The target is tRNA-(Ms[2]io[6]A)-hydroxylase from Myxococcia, possibly one domain of it: MLPLRSKTDPRWIELATSRFDEVIVDHAHCEKKAAASAMALVTAYPDHDLLVKRLARLAHEELRHFRQVYDRISARGLKLSKDEGDPYVQSLIRLVRTTPAERRMDRLLVSALVEARSCERLELLSEALEDPELRSFYATLARAEAGHHTLFVDLAATYAPQERSGAPPRSAGRGGGGDRGRATARAADPLTSTPIGTHRAAAHPVVARSRGD

The starting design is a 93-residue minibinder: DAWDDLDDIMDAFEAGDAEKFLRLLIAYLRKHEPGSAKLADKLQDMLDDPDVELDFDVALKLYHEFMYGGDDDEDLMDLVDEIMDEAEERAAQ

Predicted starting complex, target first:
């Protein structure tokens, strides 16, 4: 079962600041892979105009951020080094369904979850690092990237497998109404802190925006 | 070109210069998005409005809607209306 953790363990930030050289290198790889993943989606879905336009902008922004991080890696006397991979991301990818429309939605939702976790970590670093320049740098990145997960959620909703008469589903990916950003802003609900999981259900194209009550 | 102009927008936003960000966004729309003249004019009205405080929160909302929002201008124009309405209410106190 995929463990989803929307809130980073407070101990992570203490460890990350004490081993920051490893963290900044991993961060650069994350920016590079985010850009590459965006372009892979463009390659997979070239006839989806909004997706192509927005993910090209995203990939461009991610590469700008990669270069900014890489410059700081070089200034610290470090090398980019080999990417060690990310078990969390690999676990999410294994849940991607295989029919074409479900695969597209699931890839977009996986990207949203990866971006949300990344943004939370950037924000934590901006608050915990001692170097004022690094604090400001990470704060800037956290602010610029805060919209990335929302973009992927909105694209997933726009291209949901069961489109009606060409109209995109109304916040179907947002869990019933936009301003209820619980699922998107956090993935911090009890499920991610207690990795149980009916995340396969959360990856379903959810028509239940039920204001049921 | 359009990508160089987009870089300038991103740089101004990242620097926290809300006024410069807004001026560059208006210029970008007028130069590269001819169908967005009404939006550009509306943003100019907001920039010129002495009641509007161009703080970081305003810039952030505009940046996210511009960069990641839908393909038409409606949501961004609605956001500008909200910002100006809130400013008008504050000024009326």
């Amino acid at each position: 079962m995929l463990p989803l953790r929307s809130k980073t363990d407070p101990r992570w930030i203490e460890l990350a600041t004490s081993r920051f050289d490893e963290v900044i290198v991993d961060h650069a790889h994350c920016e590079k892979k985010a850009a590459a993943s965006a372009m892979a989606l463009v390659t997979a879905y070239p006839d989806h105009d909004l997706l192509v336009k927005r993910l090209a902008r995203l990939a461009h922004e991610e590469l700008r951020h990669f270069r900014q991080v890489y410059d700081r890696i070089s200034a610290r006397g470090l090398k980019l080094s080999k990417d060690e991979g990310d078990p969390y991301v690999q676990s999410l990818i294994r849940l991607v369904r295989t029919t074409p429309a479900e695969r597209r939605m699931d890839r977009l939702l996986v990207s949203a979850l990866v971006e949300a976790r990344s943004c939370e970590r950037l924000e934590l670093l901006s608050e915990a690092l001692e170097d004022p320049e690094l604090r400001s740098f990470y704060a800037t990145l956290a602010r610029a990237e805060a919209g990335h997960h929302t973009l992927f959620v909105d694209l997933a909703a726009t291209y949901a497998p069961q489109e009606r008469s060409g109209a995109p589903p109304r916040s179907a990916g947002r869990g019933g109404g936009g301003d209820r950003g619980r699922a998107t802003a956090r993935a911090a609900d009890p499920l991610t802190s207690t990795p149980i999981g009916t995340h396969r259900a959360a990856a379903h194209p959810v028509v239940a925006r039920s204001r049921g009550d | 070109d359009a990508w160089d102009d987009l870089d300038d927008i991103m740089d101004a936003f990242e620097a926290g210069d809300a006024e410069k960000f807004l001026r560059l966004l208006i210029a970008y729309l007028r130069k590269h998005e001819p169908g967005s003249a009404k939006l550009a004019d509306k943003l100019q009205d907001m920039l010129d409005d002495p009641d509007v405080e161009l703080d970081f929160d305003v810039a952030l909302k505009l940046y996210h809607e511009f960069m990641y929002g839908g393909d038409d201008d409606e949501d961004l124009m609605d956001l500008v209306d909200e910002i100006m309405d809130e400013a008008e209410e504050r000024a009326a106190q």

The site is helical. One stretch of the target, L50 to Q68, presents R54, R57, H60, E61 and R64, while another, T140 to L151, presents R143, A144, G147 and H148. The binder meets them with helix 1, helix 4 and the following loop. All structures and outcomes here are computed and would need experiments to confirm them. Each variant is compared with the parent sequence, the best design up to that point.

What do D55N, K61Y and H64N do together? Of these binder residues, only H64 makes steady contact, hydrogen-bonding to the backbone of target R143 and resting on A146 and G147.

Result: a predicted loss. The binder shifts, N64 only grazes the target, and binder Y68 loses its hydrogen bond to the backbone of target A144. The lost bonds may matter, but no edit can be singled out.

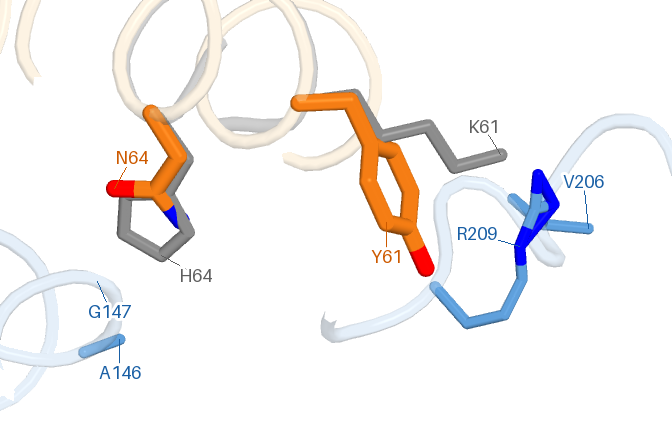
H64N and K61Y with target A146, G147, V206 and R209, the old binder overlaid on the new pose; old side chains are gray, new ones orange and target residues blue. Only one of the repeated predictions is pictured each time, with dashes for its possible hydrogen bonds; a bond that most other predictions lack is treated as absent in the text.

How about H64L, Y68L and G70W? Besides replacing H64, this removes binder Y68, which hydrogen-bonds to target E61, H148 and A144, and G70, whose backbone bonds to target R54.

Result: a large predicted loss, with no reliable placement on the target. Leucine cannot make either ring's hydrogen bonds, and tryptophan may crowd the loop.

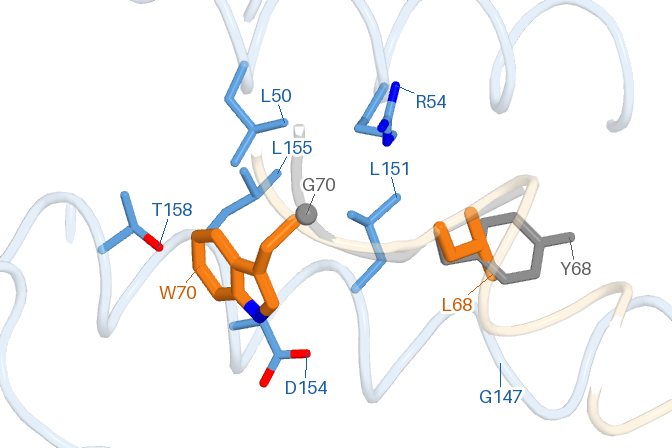
Y68L and G70W overlaid on the parent's pose, near target R54, G147 and L151.

Can the binder take M10L, G69M and D71E? M10 lies against target H60, E61 and R64. In the loop, G69's backbone bonds to target R54, and D71 pairs with K53 and touches L50.

Result: the variant comes out far behind in the prediction, its pose uncertain. Branched leucine may fit less well than flexible methionine, or the loop may need its glycine.

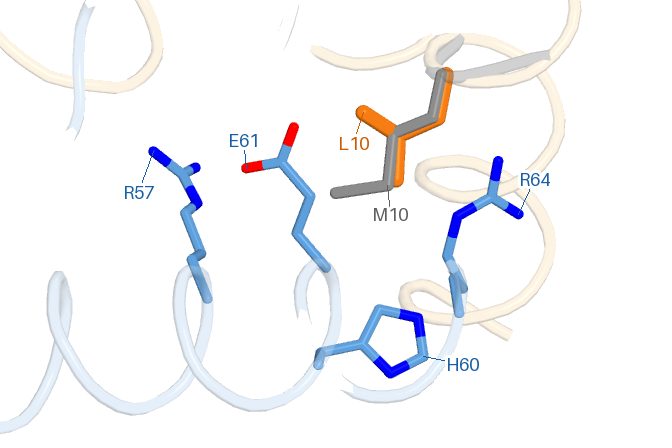
M10L overlaid on the parent's pose, with target R57, H60, E61 and R64.

What follows from L6I, F13W and E14K? Binder L6 brushes target R57, and F13 covers A144. Binder E14 sits near the like-charged E61 of the target, but forms a salt bridge with R64 and hydrogen bonds with H65 and Q68.

Result: it is predicted to bind much more weakly, and no convincing complex emerges. Reversing the charge beside target R64 plausibly costs more than it gains near E61, though tryptophan's bulk could also contribute.

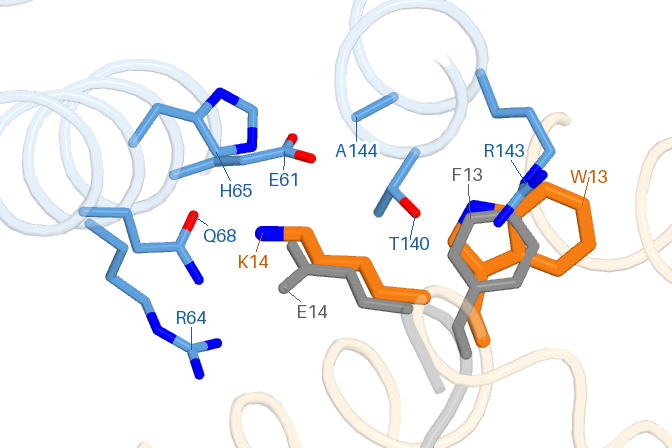
E14K and F13W near target E61, R64, H65, Q68 and A144.

And D11W, F13V and H64D? Binder D11 forms another salt bridge with target R64, while F13 and H64 lie against the stretch from R143 to G147.

Result: far inferior by the score, without a dependable pose. Removing a salt bridge and two rings at once probably leaves too little to anchor the binder.

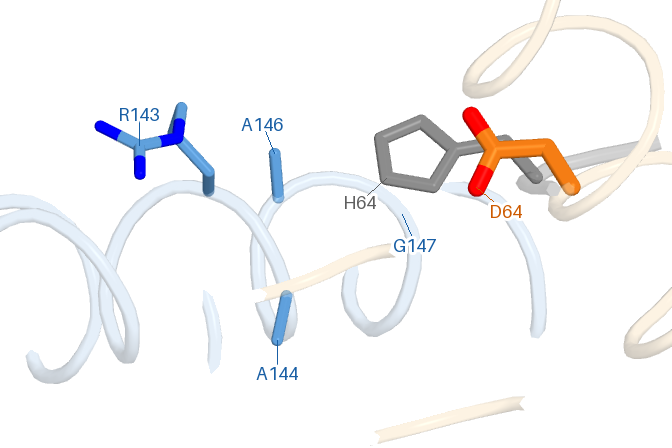
H64D beside target R143, A144, A146 and G147.

What happens with D7E and M10A? Binder D7 hydrogen-bonds to target H60 and pairs with R64, and M10 leans on the same two residues plus E61.

Result: this variant comes out behind in the prediction. E7 keeps the hydrogen bond but not the salt bridge, and A10 hardly reaches target R64. Both lost charge pairing and thinner packing are likely costs.

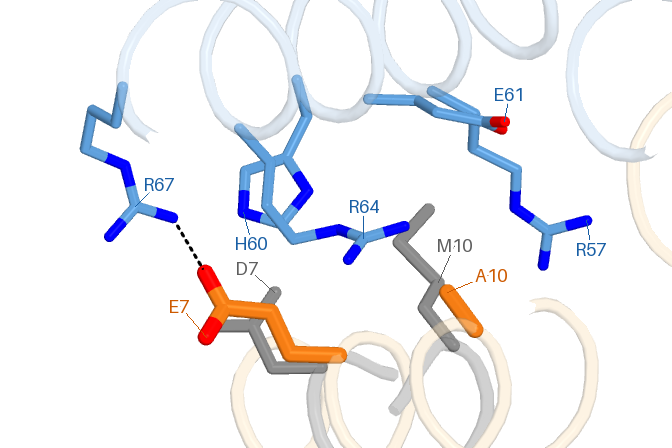
D7E and M10A facing target H60, E61 and R64.

How do F56P and K61Y fare? Binder F56 rests on target R143, while K61 has no lasting contact.

Result: a predicted gain, and this becomes the parent sequence. P56 makes a backbone hydrogen bond to target R143. As the binder shifts, its M67 backbone bonds to target R57, and Y68 trades contacts with A144 and G147 for R57 and L58. Y61 stays clear of the target. Proline often suits the start of a helix and may help seat helix 4, but the two edits are not separated.

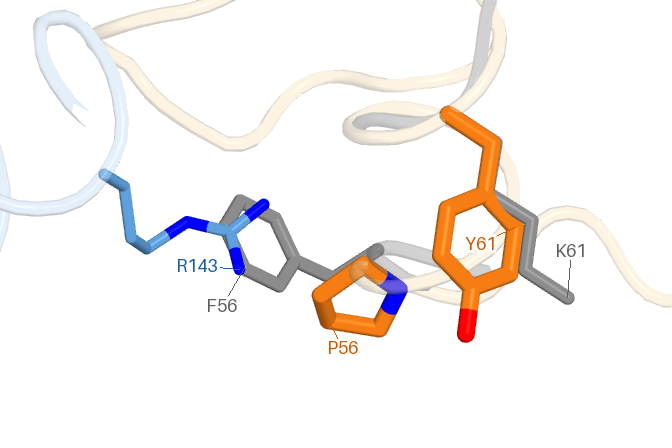
K61Y and F56P, with target R143.

What about M10Y and Y68N? Binder M10 covers target H60, E61 and R64. Y68 now packs against target R57, L58, H148 and L151, hydrogen-bonding to E61 and H148.

Result: much weaker binding is predicted, and the pose is unresolved. A rigid ring may not fit methionine's place, and asparagine is probably too short to fill tyrosine's.

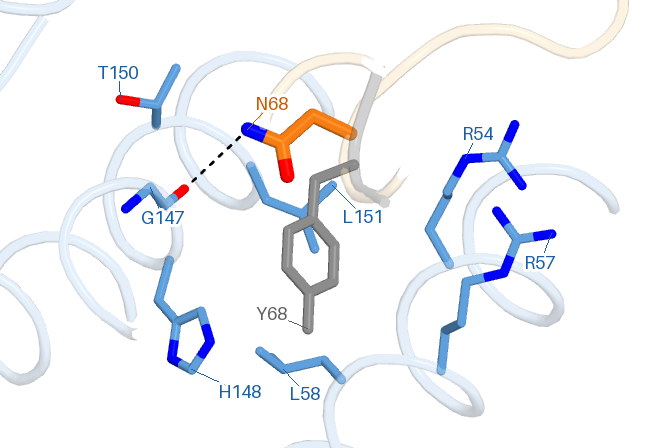
Y68N among target R57, L58, H148 and L151.

Where do W3S and E14H lead? Binder W3 spreads over target A56, R57 and H60, and E14 holds its polar links to R64, H65 and Q68.

Result: to a large predicted loss and no trustworthy pose. Serine offers little packing surface and histidine has no negative charge, so helix 1 may loosen at both ends.

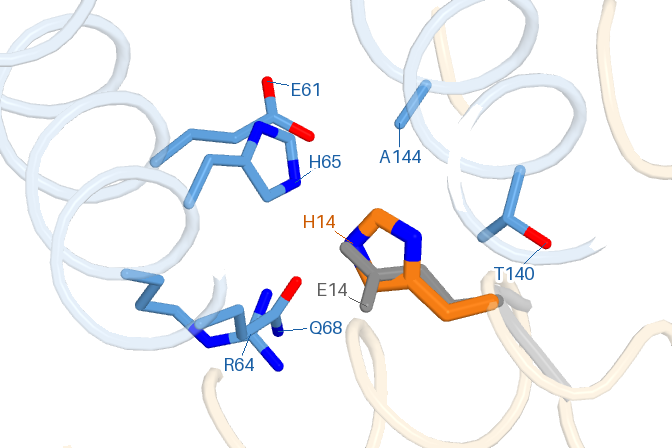
E14H overlaid on the parent's pose, near target E61, R64, H65 and Q68.

What is the effect of F13P, Y28W and L60F? These binder residues touch, in order, target A144, R57 (lightly) and R143.

Result: the variant is far inferior by the score. F60 reaches target R143 and A144, and W28 still only brushes R57. P13 loses contact, and hydrogen bonds from binder P56 and Y68 disappear in the shifted pose. Proline may distort helix 1 this far from its start.

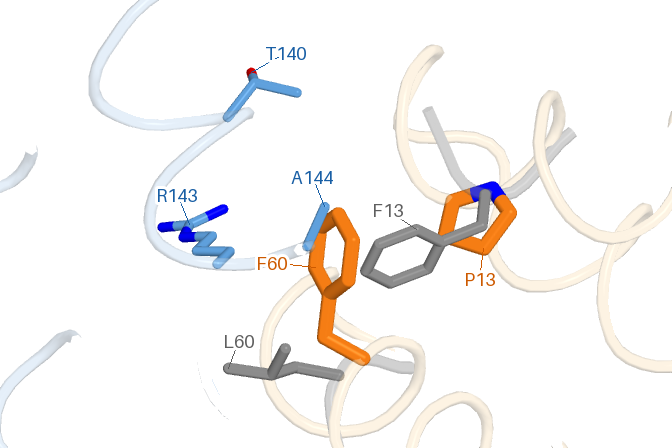
L60F and F13P with target T140, R143 and A144, the old binder overlaid on the new pose.

Are M10I and G69S tolerated? Binder M10 sits on target H60, E61 and R64, and G69 gives a backbone hydrogen bond to R54.

Result: the pair falls far behind in the prediction, with no settled placement. Isoleucine branches close to the backbone and serine restricts a loop more than glycine does, so either could spoil a close fit.

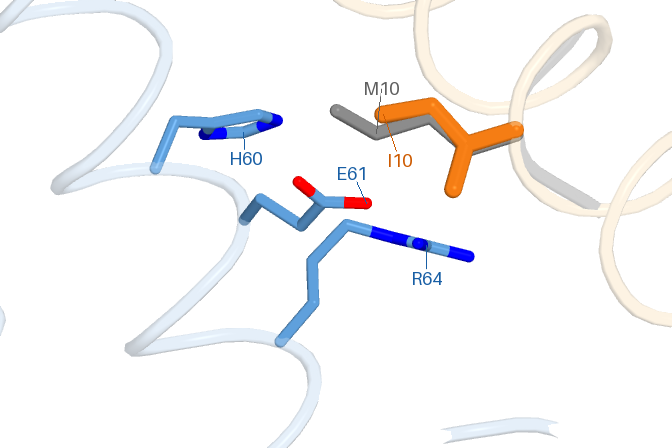
M10I overlaid on the parent's pose, against target H60, E61 and R64.

What comes of Y28F, L60G and H64N? Binder Y28 grazes target R57, L60 rests on R143, and H64 now touches only G147.

Result: this variant is predicted to bind more tightly and becomes the parent sequence. N64 hydrogen-bonds to the backbone of target R143 and G147, while F28 still grazes R57 and G60 has no steady contact. The pose shifts: binder F13 and P56 pack on R143 and D57 forms a salt bridge with it, although P56 and Y68 each lose a hydrogen bond. H64N appeared earlier in a losing variant, so its value seems to depend on its neighbours. Removing leucine may let the helix settle within asparagine's reach.

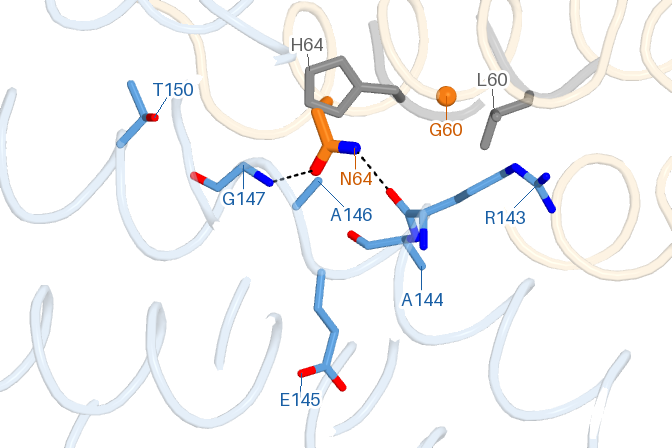
H64N and L60G beside target R143, A144, A146 and G147.

What do Y68K and D73G bring? Binder Y68 packs among target R57, L58, E61, H148 and L151 and hydrogen-bonds to E61. D73 has no steady contact.

Result: a large predicted loss. K68 forms a salt bridge with target D154 and a backbone bond to R54, but keeps only L151 of its packing partners. Binder M67 also loses its bond to target R57. The new charge pair apparently cannot replace the ring.

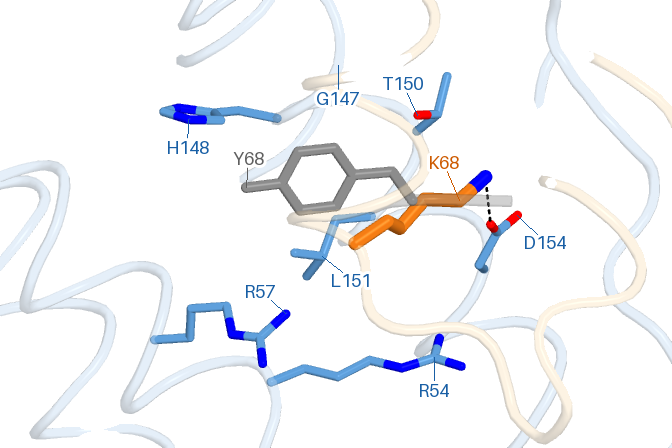
Y68K near target R54, R57, H148, L151 and D154.

How does Y68K do with D75P and E82D? The tyrosine lies between the target's two stretches, whereas binder D75 and E82, in helix 5, make no lasting contact.

Result: it comes out far behind in the prediction. K68 again pairs with target D154 and gives up E61, and the other two positions remain out of contact. The shared lysine edit is the likelier cause.

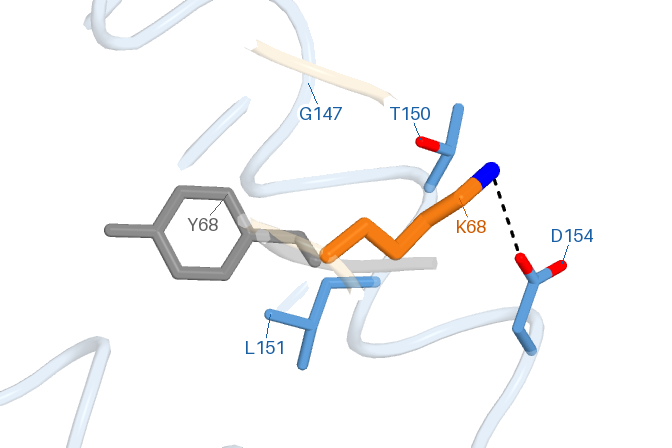
Y68K with target G147, T150, L151 and D154, the old binder overlaid on the new pose.

What about F28E, P56D and Y68S? Binder F28 skims target R57, P56 rests on R143, and Y68 bridges both target stretches.

Result: binding is predicted to be much weaker. Neither new acid engages the nearby arginine, and S68 touches only target L151. Binder D57, M67 and G70 all lose polar links. Lost packing probably unseats the binder, and adding negative charge does not rescue it.

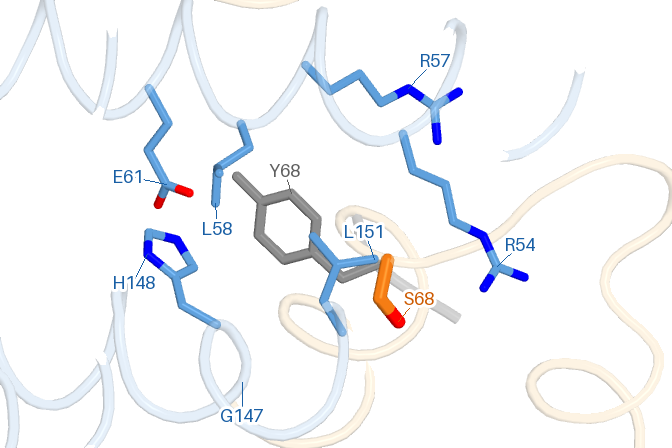
Y68S among target R57, L58, E61, H148 and L151.

What if Y68K comes with just E82D? Only the tyrosine, with its broad packing and bond to target E61, touches the site.

Result: far inferior by the score. K68 turns to target D154, and binder M67 lets go of R57. With only a mild second edit outside the interface, the missing ring is the most plausible explanation.

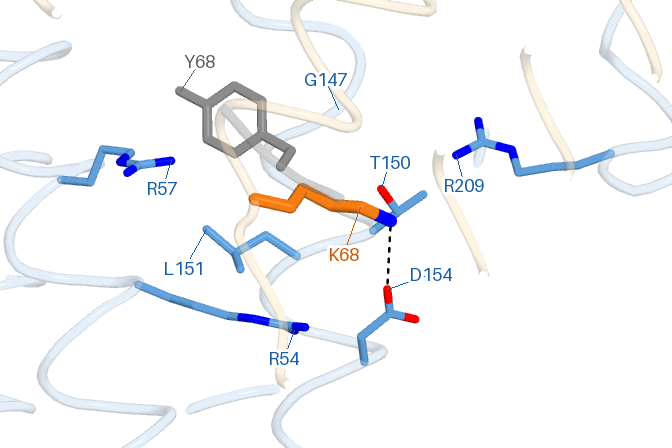
Y68K near target R54, R57, T150, L151 and D154.

And D8A with Y68K? Binder D8 has no steady partner, while Y68 contacts the target from R57 across to L151.

Result: the predicted loss is large. A8 stays out of contact and K68 makes the same exchange for target D154. This pattern recurs whatever edits accompany the lysine, which points strongly to position 68.

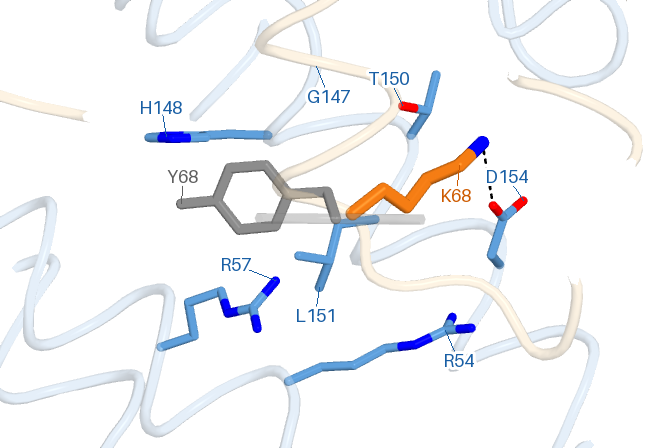
Y68K beside target R54, R57, H148, L151 and D154.

How do W3T, Y61E and M67D work out? Binder W3 covers target A56, R57 and H60, Y61 has no steady contact, and M67's backbone bonds to R57.

Result: the variant trails far behind in the prediction and finds no reliable pose. Threonine cannot match tryptophan's surface, and aspartate may sit poorly near target E61, though neither is tested alone.

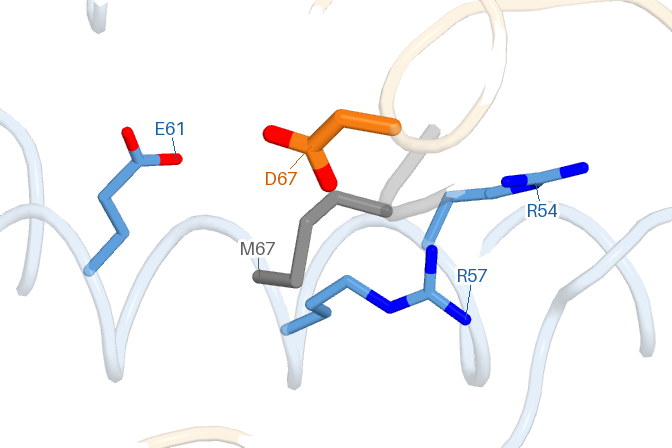
M67D near target R54, R57 and E61.

The best design carries Y28F, F56P, L60G, K61Y and H64N. It is predicted to bind far more tightly than the start, with a confidently modelled interface: DAWDDLDDIMDAFEAGDAEKFLRLLIAFLRKHEPGSAKLADKLQDMLDDPDVELDPDVAGYLYNEFMYGGDDDEDLMDLVDEIMDEAEERAAQ

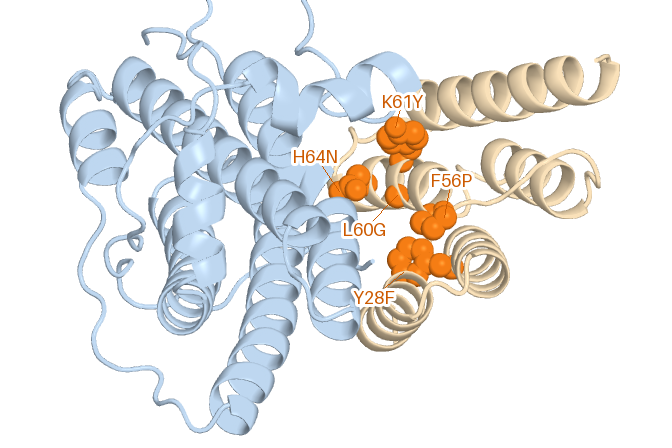
The final complex, target in pale blue and binder in pale orange, with side chains that differ from the start as orange spheres.

The predictions favor a binder whose helix 1 keeps W3 over target A56, R57 and H60, an unbranched M10 against H60, E61 and R64, and F13 on R143 and A144. Acidic side chains at binder positions 7, 11 and 14 surround target R64. On helix 4, they favor Y63 and Y68 hydrogen-bonding to target E61, with the Y68 ring packed between the two target stretches. Around target R143, the preferred combination is compact: P56, a salt bridge from D57, glycine at 60, and N64 bonding to the target backbone. In the loop, G69 and G70 offer their backbone to target R54, and D71 pairs with K53 and R54.

The predictions argue most clearly against replacing binder Y68, even when a new salt bridge results. They also discourage shrinking W3, replacing M10 or F13, removing the acids around target R64 and enlarging the loop glycines, although those edits were only ever tried alongside others.